# An antibody against a family 25 carbohydrate-binding module

A lysine on one of the target's strands offers a binder both a positive charge and a long nonpolar stem to lean on. Around it lie aromatic side chains, glutamates and loops with exposed backbone. The target is a Bacillota protein containing a family 25 carbohydrate-binding module, and the binder is an antibody Fv.

Target sequence: MIPKSRYGEGVGRLKVMHDADYPGGVSVDPTPITAGQKTYILYNGLLAKSGAHEVYLHMGYGDAGKWHGVKEVRMEHTGWGFAKEFEAPFDNNLNFCFRDNANNWDNNNGYNWTFQIHNGKM

Starting antibody: VH: EVQLVQSGAEVKKPGSSVKVSCKASGYTNTYFELSWVRQAPGQGLEWMGVIDTWTGNTNYAQKFQGRVTITADESTSTAYMELSSLRSEDTAVYYCARVDMDVGWYFQYWGQGTLVTVSS VL: NFMLTQPHSVSESPGKTVTISCTRSSGKLNRLFLQWYQQRPGSAPTTVIYEGKKRPSGVPDRFSGSIDSSSNSASLTISGLKTEDEADYYCQSLDGSTYLTVFGGGTKLTVL

This is the structural model for those sequences.
Amino acid sequence: MIPKSRYGEGVGRLKVMHDADYPGGVSVDPTPITAGQKTYILYNGLLAKSGAHEVYLHMGYGDAGKWHGVKEVRMEHTGWGFAKEFEAPFDNNLNFCFRDNANNWDNNNGYNWTFQIHNGKM
Amino acid sequence: EVQLVQSGAEVKKPGSSVKVSCKASGYTNTYFELSWVRQAPGQGLEWMGVIDTWTGNTNYAQKFQGRVTITADESTSTAYMELSSLRSEDTAVYYCARVDMDVGWYFQYWGQGTLVTVSS
Amino acid sequence: NFMLTQPHSVSESPGKTVTISCTRSSGKLNRLFLQWYQQRPGSAPTTVIYEGKKRPSGVPDRFSGSIDSSSNSASLTISGLKTEDEADYYCQSLDGSTYLTVFGGGTKLTVL
């Protein structure tokens, strides 16, 4: 059965991300992330495996030890996992972790997740 | 629905300090970024600084570096802005403002403003 | 750092169209962190445009935003002007290297 999402990712993107089976249950597409372009995060980690009904993406930019522009957004629960799409606004790092509706956190054993954002210049 | 409620108006003498509070009411996420923005009479909006309530990290506009301290109490959903060594040109309405966590990267929620008057 | 320059005032008649400009002095204007705020006297600002061109829920579609990369500027366009549109308008952006917020100087819109 092919799960549906409001992100329009029936057989395509979310399934590919799910099948990549990255450690910690977190997939980011595309990699590398490019500023000004859409980025997708798919989460099937500890909170999802523990049966969370709602998962929130907690994200910020810049140095992994000092986040800027911090926001928290509710993720869409799809058949492939919890998904969120956004545009990366800077050519710095994207940092994130997750929480559920009961304030349990998955912060990758304290490391969080950090991905470099590229500026898209040739 | 989130509302930001600020402490009341203050009258201060030059050289003193003022501390303005901003409390979130209604449903809100536990962690957020909150900025302080002021507006002198007849003047434009002037950003002072921001706090990330998750880590306590702050970032201040150069003009206010050394005079402003922004803090937050996560357990009460309240942020504070303290401005020291007040001068008459610090007379302004002070706003707290925060980013809408679900809609985009803009100041969706604004406090009602706190008038601080600095006069001798 | 950079400045955002707006005209001090603009005026136009009800039913007409007005455009307010916002020009960044140095460095590239970043659409993703370009907002427009409306402020009526005695009130806190409210957002009318975010990410250069998007409207928050409840903002009428006669408010629109655009970016012109060649002039490094943004524009707020208000069509079908109404008397309740009379307000101050501010653009706002963010410095991507320092994460400091910058407001434009503001534009007083008078609807005659």

All structures here are computed, and every verdict on binding is a prediction from a modelled interface, not a measurement. Residues are numbered sequentially along each chain, not by an antibody scheme.

At the start, the heavy chain covers that lysine, target Lys71, and its neighbours, while the light chain meets target Glu87, Pro89 and Phe90. Each round alters the baseline, the best design so far, and is compared with it. Substitutions carry forward only when the variant ranks higher.

## Around target Val70, Lys71 and Pro89

Round 1. What do heavy-chain Asp52Lys and Met101His do?

Prediction: The variant ranks lower. In the baseline, heavy-chain Asp52 rests against target Val70, and Met101 grazes target Lys71, Glu72 and Val73. The variant cannot be placed reliably, so its contacts are unknown. A new lysine may be unwelcome near target Lys66 and Lys71, but either substitution could be responsible.

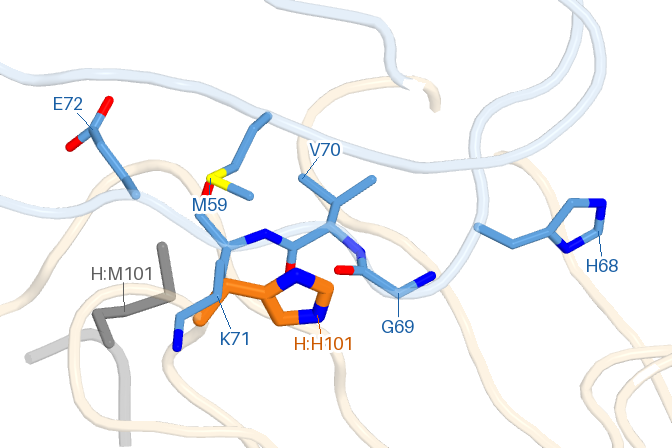
Heavy-chain Met101His, with the variant laid onto the earlier pose, shows the old side chain in gray, the new in orange, and target Met59, His68, Gly69, Val70, Lys71 and Glu72 in blue. Dashes in these pictures mark polar contacts in a single prediction; some don't hold up in repeat predictions, and the text doesn't count them.

Round 2. How does heavy-chain Gly104Tyr fare with light-chain Phe33Tyr?

Prediction: This pair is predicted to bind more weakly. The glycine's backbone hydrogen-bonds to target Lys71, and the phenylalanine lies against target Pro89 and Phe90. No dependable pose emerges with the tyrosines. Both add bulk, so crowding is a plausible cause.

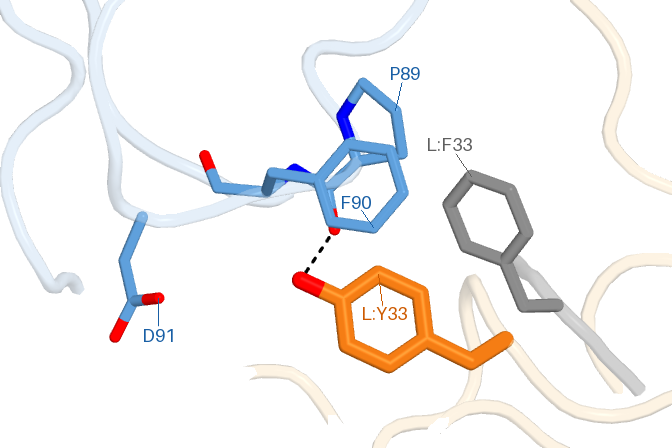
Light-chain Phe33Tyr appears beside target Pro89, Phe90 and Asp91.

Round 3. What follows from heavy-chain Trp105Ile and light-chain Leu32His?

Prediction: The design ranks lower. The tryptophan covers target Tyr61, Gly69 and Lys71, while the leucine touches target Glu87 and Pro89. The new arrangement is uncertain, but isoleucine lacks a flat aromatic face and histidine is more polar than leucine, so either might spoil the packing.

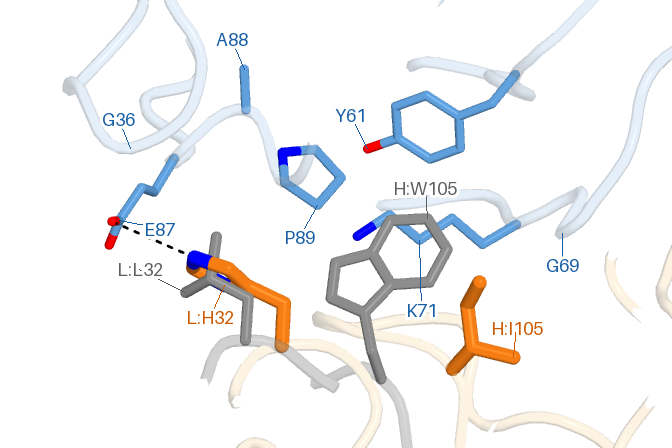
Heavy-chain Trp105Ile and light-chain Leu32His are shown with target Tyr61, Gly69, Lys71, Glu87 and Pro89.

Round 4. What about heavy-chain Asp102Tyr and Gly104Tyr?

Prediction: The antibody is expected to bind more weakly. The aspartate only brushes target Val73, and the glycine bonds to target Lys71 through its backbone. As in round 2, a variant carrying Gly104Tyr has no trustworthy pose. The loop may need glycine's small size or flexibility, though neither round tests that alone.

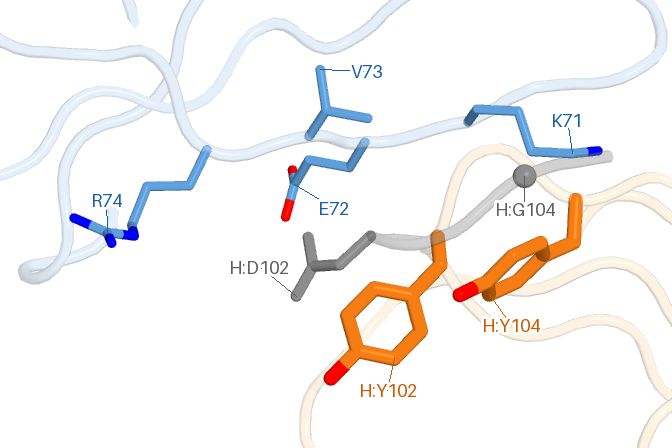
Heavy-chain Asp102Tyr and Gly104Tyr appear with target Lys71, Glu72, Val73 and Arg74.

Round 5. Where do heavy-chain Trp54Ser and Trp105Phe leave the design?

Prediction: It ranks far higher and becomes the baseline. Heavy-chain Trp54 presses on target His58, Trp67 and Cys97, whereas serine just reaches target Val70. At heavy-chain position 105, firm contact with target Tyr61, Gly69 and Lys71 gives way to a light touch on Tyr61 and Gly69.

The antibody also shifts. Heavy-chain Tyr31 leaves target Trp105 for target Val70 and Lys71 and hydrogen-bonds to target Glu72. Heavy-chain Glu33 stops packing against target Gly69, and light-chain Tyr99 loses its hydrogen bond to target Asn92. These contacts do not readily explain so large a gain. Smaller side chains may let the whole antibody settle better, but neither substitution can take the credit alone.

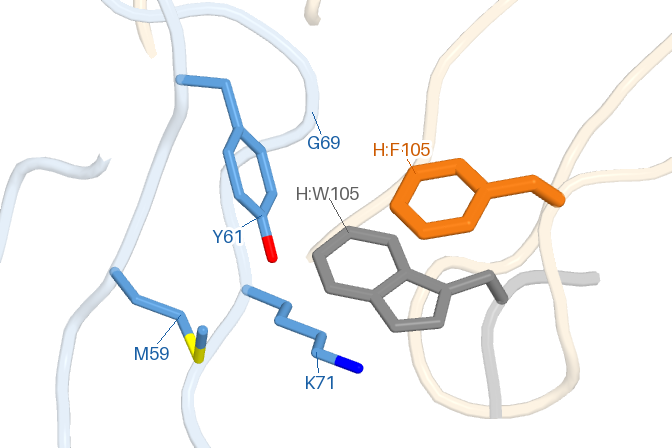
Heavy-chain Trp105Phe is drawn with target Met59, Tyr61, Gly69 and Lys71.

Round 6. What happens with heavy-chain Asp52Asn and light-chain Phe33Leu?

Prediction: The variant is predicted to bind more tightly, and both substitutions carry forward. The asparagine stays against target Val70 but lacks the aspartate's hydrogen bond to its backbone. The leucine keeps contact with target Pro89 and Phe90, suggesting that this patch needs no aromatic partner.

The pose moves again. Heavy-chain Tyr31 trades target Val70, Lys71 and the Glu72 hydrogen bond for contact with target Arg99 and Trp105, and heavy-chain Glu33 returns to target Gly69. The gain may lie in this overall fit.

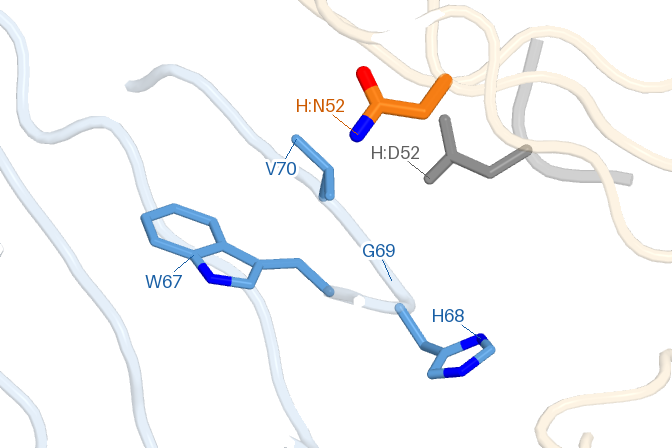
Heavy-chain Asp52Asn is shown beside target Trp67, His68, Gly69 and Val70.

## The heavy-chain loops and the target's strands

Round 7. How do heavy-chain Tyr31Ala and Asn59Thr compare with the baseline?

Prediction: They rank about the same and are not kept. The tyrosine spans target His58, Glu72, Arg99 and Trp105, of which alanine retains only Glu72. Heavy-chain position 59 skims target His68 either way. Elsewhere, heavy-chain Asn52 loses target Val70 and light-chain Leu32 loses target Gly36, but heavy-chain Asp100 gains a salt bridge to target Lys71. That bridge may offset the losses, or the tyrosine may matter less than its reach suggests.

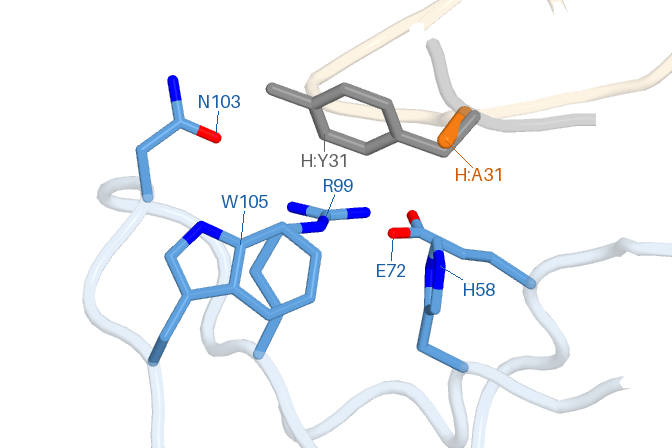
Heavy-chain Tyr31Ala appears with target His58, Glu72, Arg99, Asn103 and Trp105.

Round 8. What is the effect of heavy-chain Ser54Tyr and Asp102Gln?

Prediction: The design ranks far lower. The new tyrosine reaches target Trp105, where serine only grazes target His58. However, heavy-chain Asp102 in this baseline has a salt bridge to target Lys84 and a backbone hydrogen bond to target Lys71, while glutamine merely brushes target Lys71 and Val73. Heavy-chain Tyr31 also loses target Glu72 and Arg99, and heavy-chain Val103 loses target Phe86. Both the missing charge and the renewed bulk at position 54 are plausible causes.

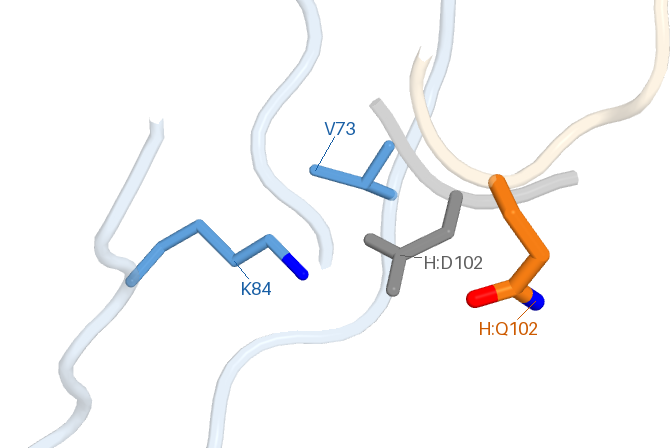
Heavy-chain Asp102Gln is drawn beside target Val73 and Lys84.

Round 9. What comes of heavy-chain Thr58Glu and Val99Ile?

Prediction: Weaker binding is predicted. Threonine and glutamate alike make only glancing contact with target Lys66. The valine lightly touches target Lys71, and isoleucine adds a similarly faint contact with target Val70. These small differences do not explain the result.

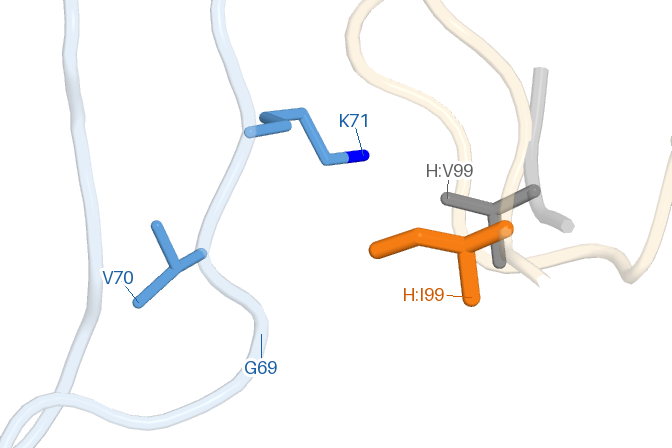
Heavy-chain Val99Ile is shown with target Gly69, Val70 and Lys71.

## The target loops at Gly69 and Phe90

Round 10. How does heavy-chain Glu33Ala fare with light-chain Tyr99Lys?

Prediction: The pair ranks far lower. The glutamate lies against target Gly69 and Val70 and hydrogen-bonds to their backbone, while the tyrosine nestles among target Tyr61, His68 and Phe90. The variant has no reliable placement. Alanine's side chain cannot make those bonds, and lysine is probably a poor substitute for a ring among rings.

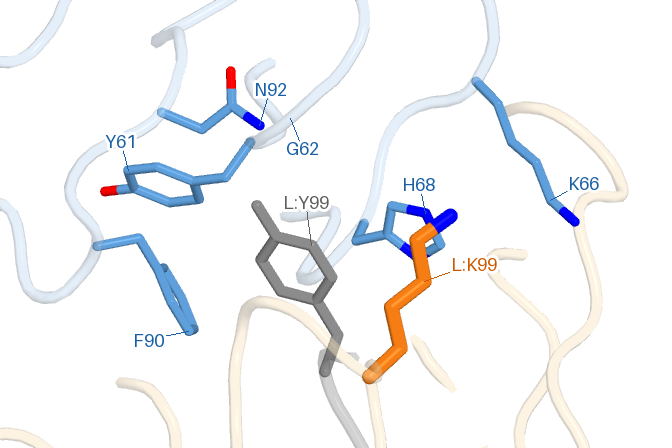
Light-chain Tyr99Lys, with the variant laid onto the earlier pose, appears near target Tyr61, Lys66, His68, Phe90 and Asn92.

Round 11. What about heavy-chain Glu33Met and light-chain Gly96Trp?

Prediction: This variant is predicted to bind far more weakly, and its pose is unresolved. Methionine roughly matches the glutamate's length but lacks the oxygens that bond to the backbone of target Gly69 and Val70. The glycine just touches target Phe90, where tryptophan may not fit. Either change could account for the drop.

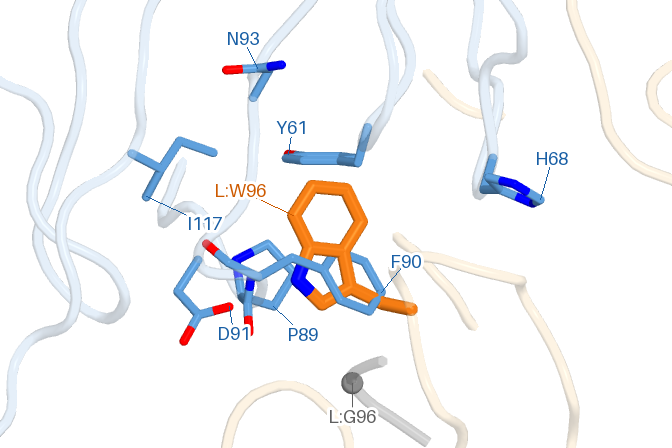
Light-chain Gly96Trp, with the variant overlaid on the earlier pose, is shown near target Tyr61, His68, Pro89, Phe90 and Asp91.

Round 12. What do light-chain Arg31Phe and Tyr99His do?

Prediction: Together they rank far lower. The arginine forms a salt bridge with target Glu87, whereas phenylalanine finds no lasting contact. The histidine sits against target Gly69 instead of the tyrosine's partners, target Tyr61, His68 and Phe90. Heavy-chain Tyr31 also loses target Arg99, and heavy-chain Glu33 its packing against target Val70. The lost charge pair and ring contacts may both contribute.

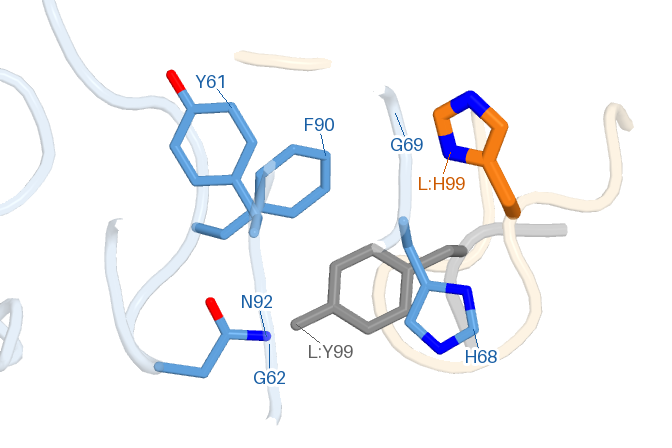
Light-chain Tyr99His is drawn with target Tyr61, His68, Gly69 and Phe90.

## The strand surface from target His58 to Phe86

Round 13. Where do heavy-chain Val103Tyr and light-chain Gly96Leu leave the design?

Prediction: It is expected to bind far more weakly. The valine rests on target Phe86 and the glycine skims target Phe90, but their replacements cannot be located with confidence. Both substitutions add bulk. Taken with round 11, this suggests little room at light-chain position 96, without isolating the cause.

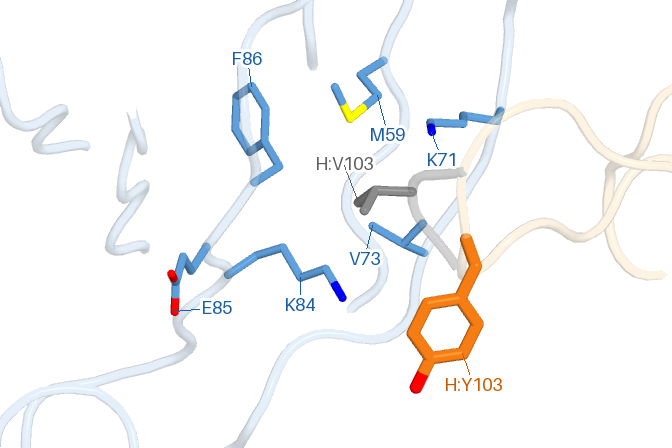
Heavy-chain Val103Tyr appears with target Met59, Lys71, Val73, Lys84 and Phe86.

Round 14. What follows from heavy-chain Tyr31Leu and Asp102Pro?

Prediction: The variant ranks far lower. Leucine only grazes target His58 and Glu72, giving up the tyrosine's reach to target Arg99 and Trp105. Proline meets target Val73 but forfeits the bridge to target Lys84 and the backbone bond to target Lys71. Heavy-chain Asp100 loses its own backbone bond to that lysine, and packing lapses between heavy-chain Glu33 and target Val70 and between light-chain Leu32 and target Gly36. Since round 7 tolerates losing the tyrosine, proline's disturbance of the third heavy-chain loop is a likely contributor.

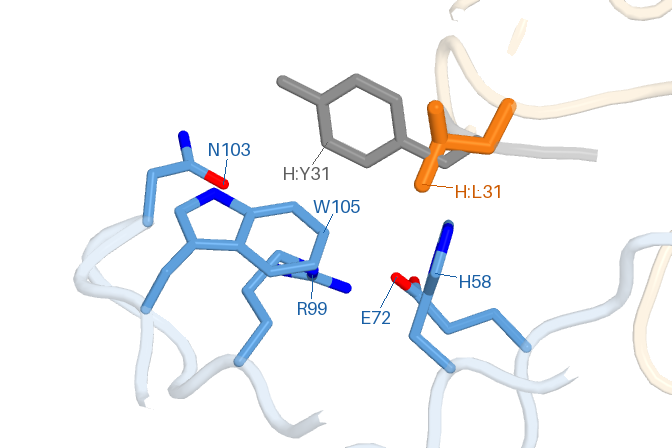
Heavy-chain Tyr31Leu is shown with target His58, Glu72, Arg99, Asn103 and Trp105.

Round 15. What happens with heavy-chain Asn52Asp and Val99Glu?

Prediction: The design ranks higher and becomes the baseline. The restored aspartate lies against target Val70, as asparagine does. Where valine scarcely reaches target Lys71, glutamate forms a salt bridge. New hydrogen bonds also link heavy-chain Thr30 to target Arg99, heavy-chain Ser54 to target His58, and the heavy-chain Thr58 backbone to target Lys66. Charge pairing is a reasonable explanation, consistent with the lower rank of the isoleucine variant in round 9, although Asn52Asp may share the credit.

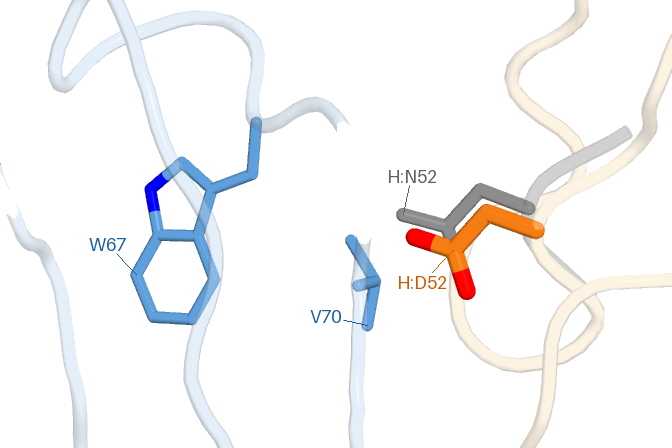
Heavy-chain Asn52Asp is drawn beside target Trp67 and Val70.

Round 16. How do heavy-chain Tyr31Leu and Asn57Tyr fare?

Prediction: The antibody is predicted to bind more weakly. Heavy-chain Tyr31 covers target His58, Glu72, Arg99 and Trp105, and heavy-chain Asn57 leans on target Lys66, but neither replacement holds a steady contact. Heavy-chain Phe32 gains target Glu72 and heavy-chain Val103 gains target Met59, while heavy-chain Asn29, Thr30 and Ser54 lose their hydrogen bonds to the target. The first and second heavy-chain loops seem to loosen together.

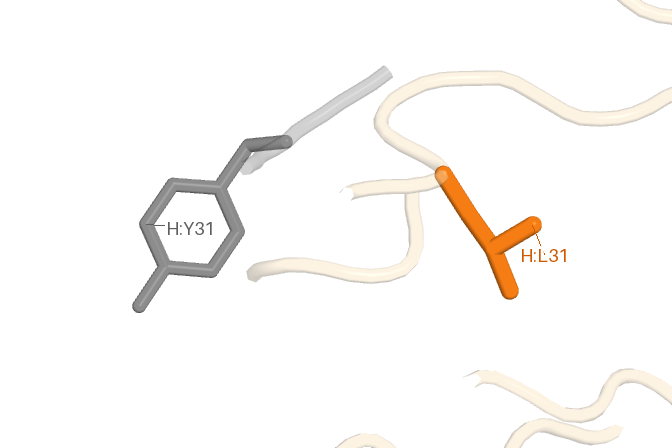
Heavy-chain Tyr31Leu is shown with the old binder laid onto the new pose and no target residue close enough to draw.

## The whole interface

The best design is that of round 15, which ranks far higher than the start and has a confidently modelled interface. It carries heavy-chain Trp54Ser, Val99Glu and Trp105Phe, plus light-chain Phe33Leu.

Final antibody: VH: EVQLVQSGAEVKKPGSSVKVSCKASGYTNTYFELSWVRQAPGQGLEWMGVIDTSTGNTNYAQKFQGRVTITADESTSTAYMELSSLRSEDTAVYYCAREDMDVGFYFQYWGQGTLVTVSS VL: NFMLTQPHSVSESPGKTVTISCTRSSGKLNRLLLQWYQQRPGSAPTTVIYEGKKRPSGVPDRFSGSIDSSSNSASLTISGLKTEDEADYYCQSLDGSTYLTVFGGGTKLTVL

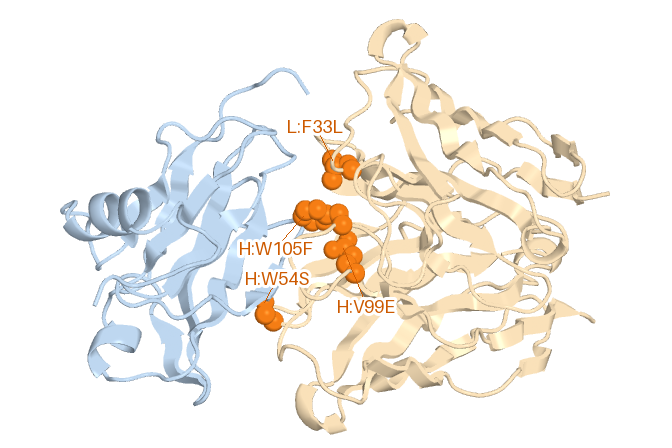
The final complex shows the target in pale blue and the binder in pale orange, with side chains that differ from the start as orange spheres.

What does this target want from a binder? Because substitutions come in pairs, each preference is an inference.

The predictions favor acidic side chains facing the target's strand lysines: heavy-chain Glu99 for target Lys71 and heavy-chain Asp102 for target Lys84. The backbone of heavy-chain Asp100, Asp102 and Gly104 also holds target Lys71. Other favored polar partners are heavy-chain Glu33 for the backbone of target Gly69 and Val70, and light-chain Arg31 for target Glu87.

For packing, they favor rings at heavy-chain Phe105 and light-chain Tyr99 against target Tyr61 and Phe90, leucines at light-chain 32 and 33 against target Pro89, and a compact heavy-chain Val103 on target Phe86. Heavy-chain position 54 appears to suit a small polar residue. Heavy-chain Tyr31 reaches widely, though a variant with alanine there holds level while those with leucine rank lower.

The predictions disfavor removing those charged partners, replacing those packing rings with aliphatic or more polar side chains, and putting bulky residues at heavy-chain 54, 103 and 104 or light-chain 96.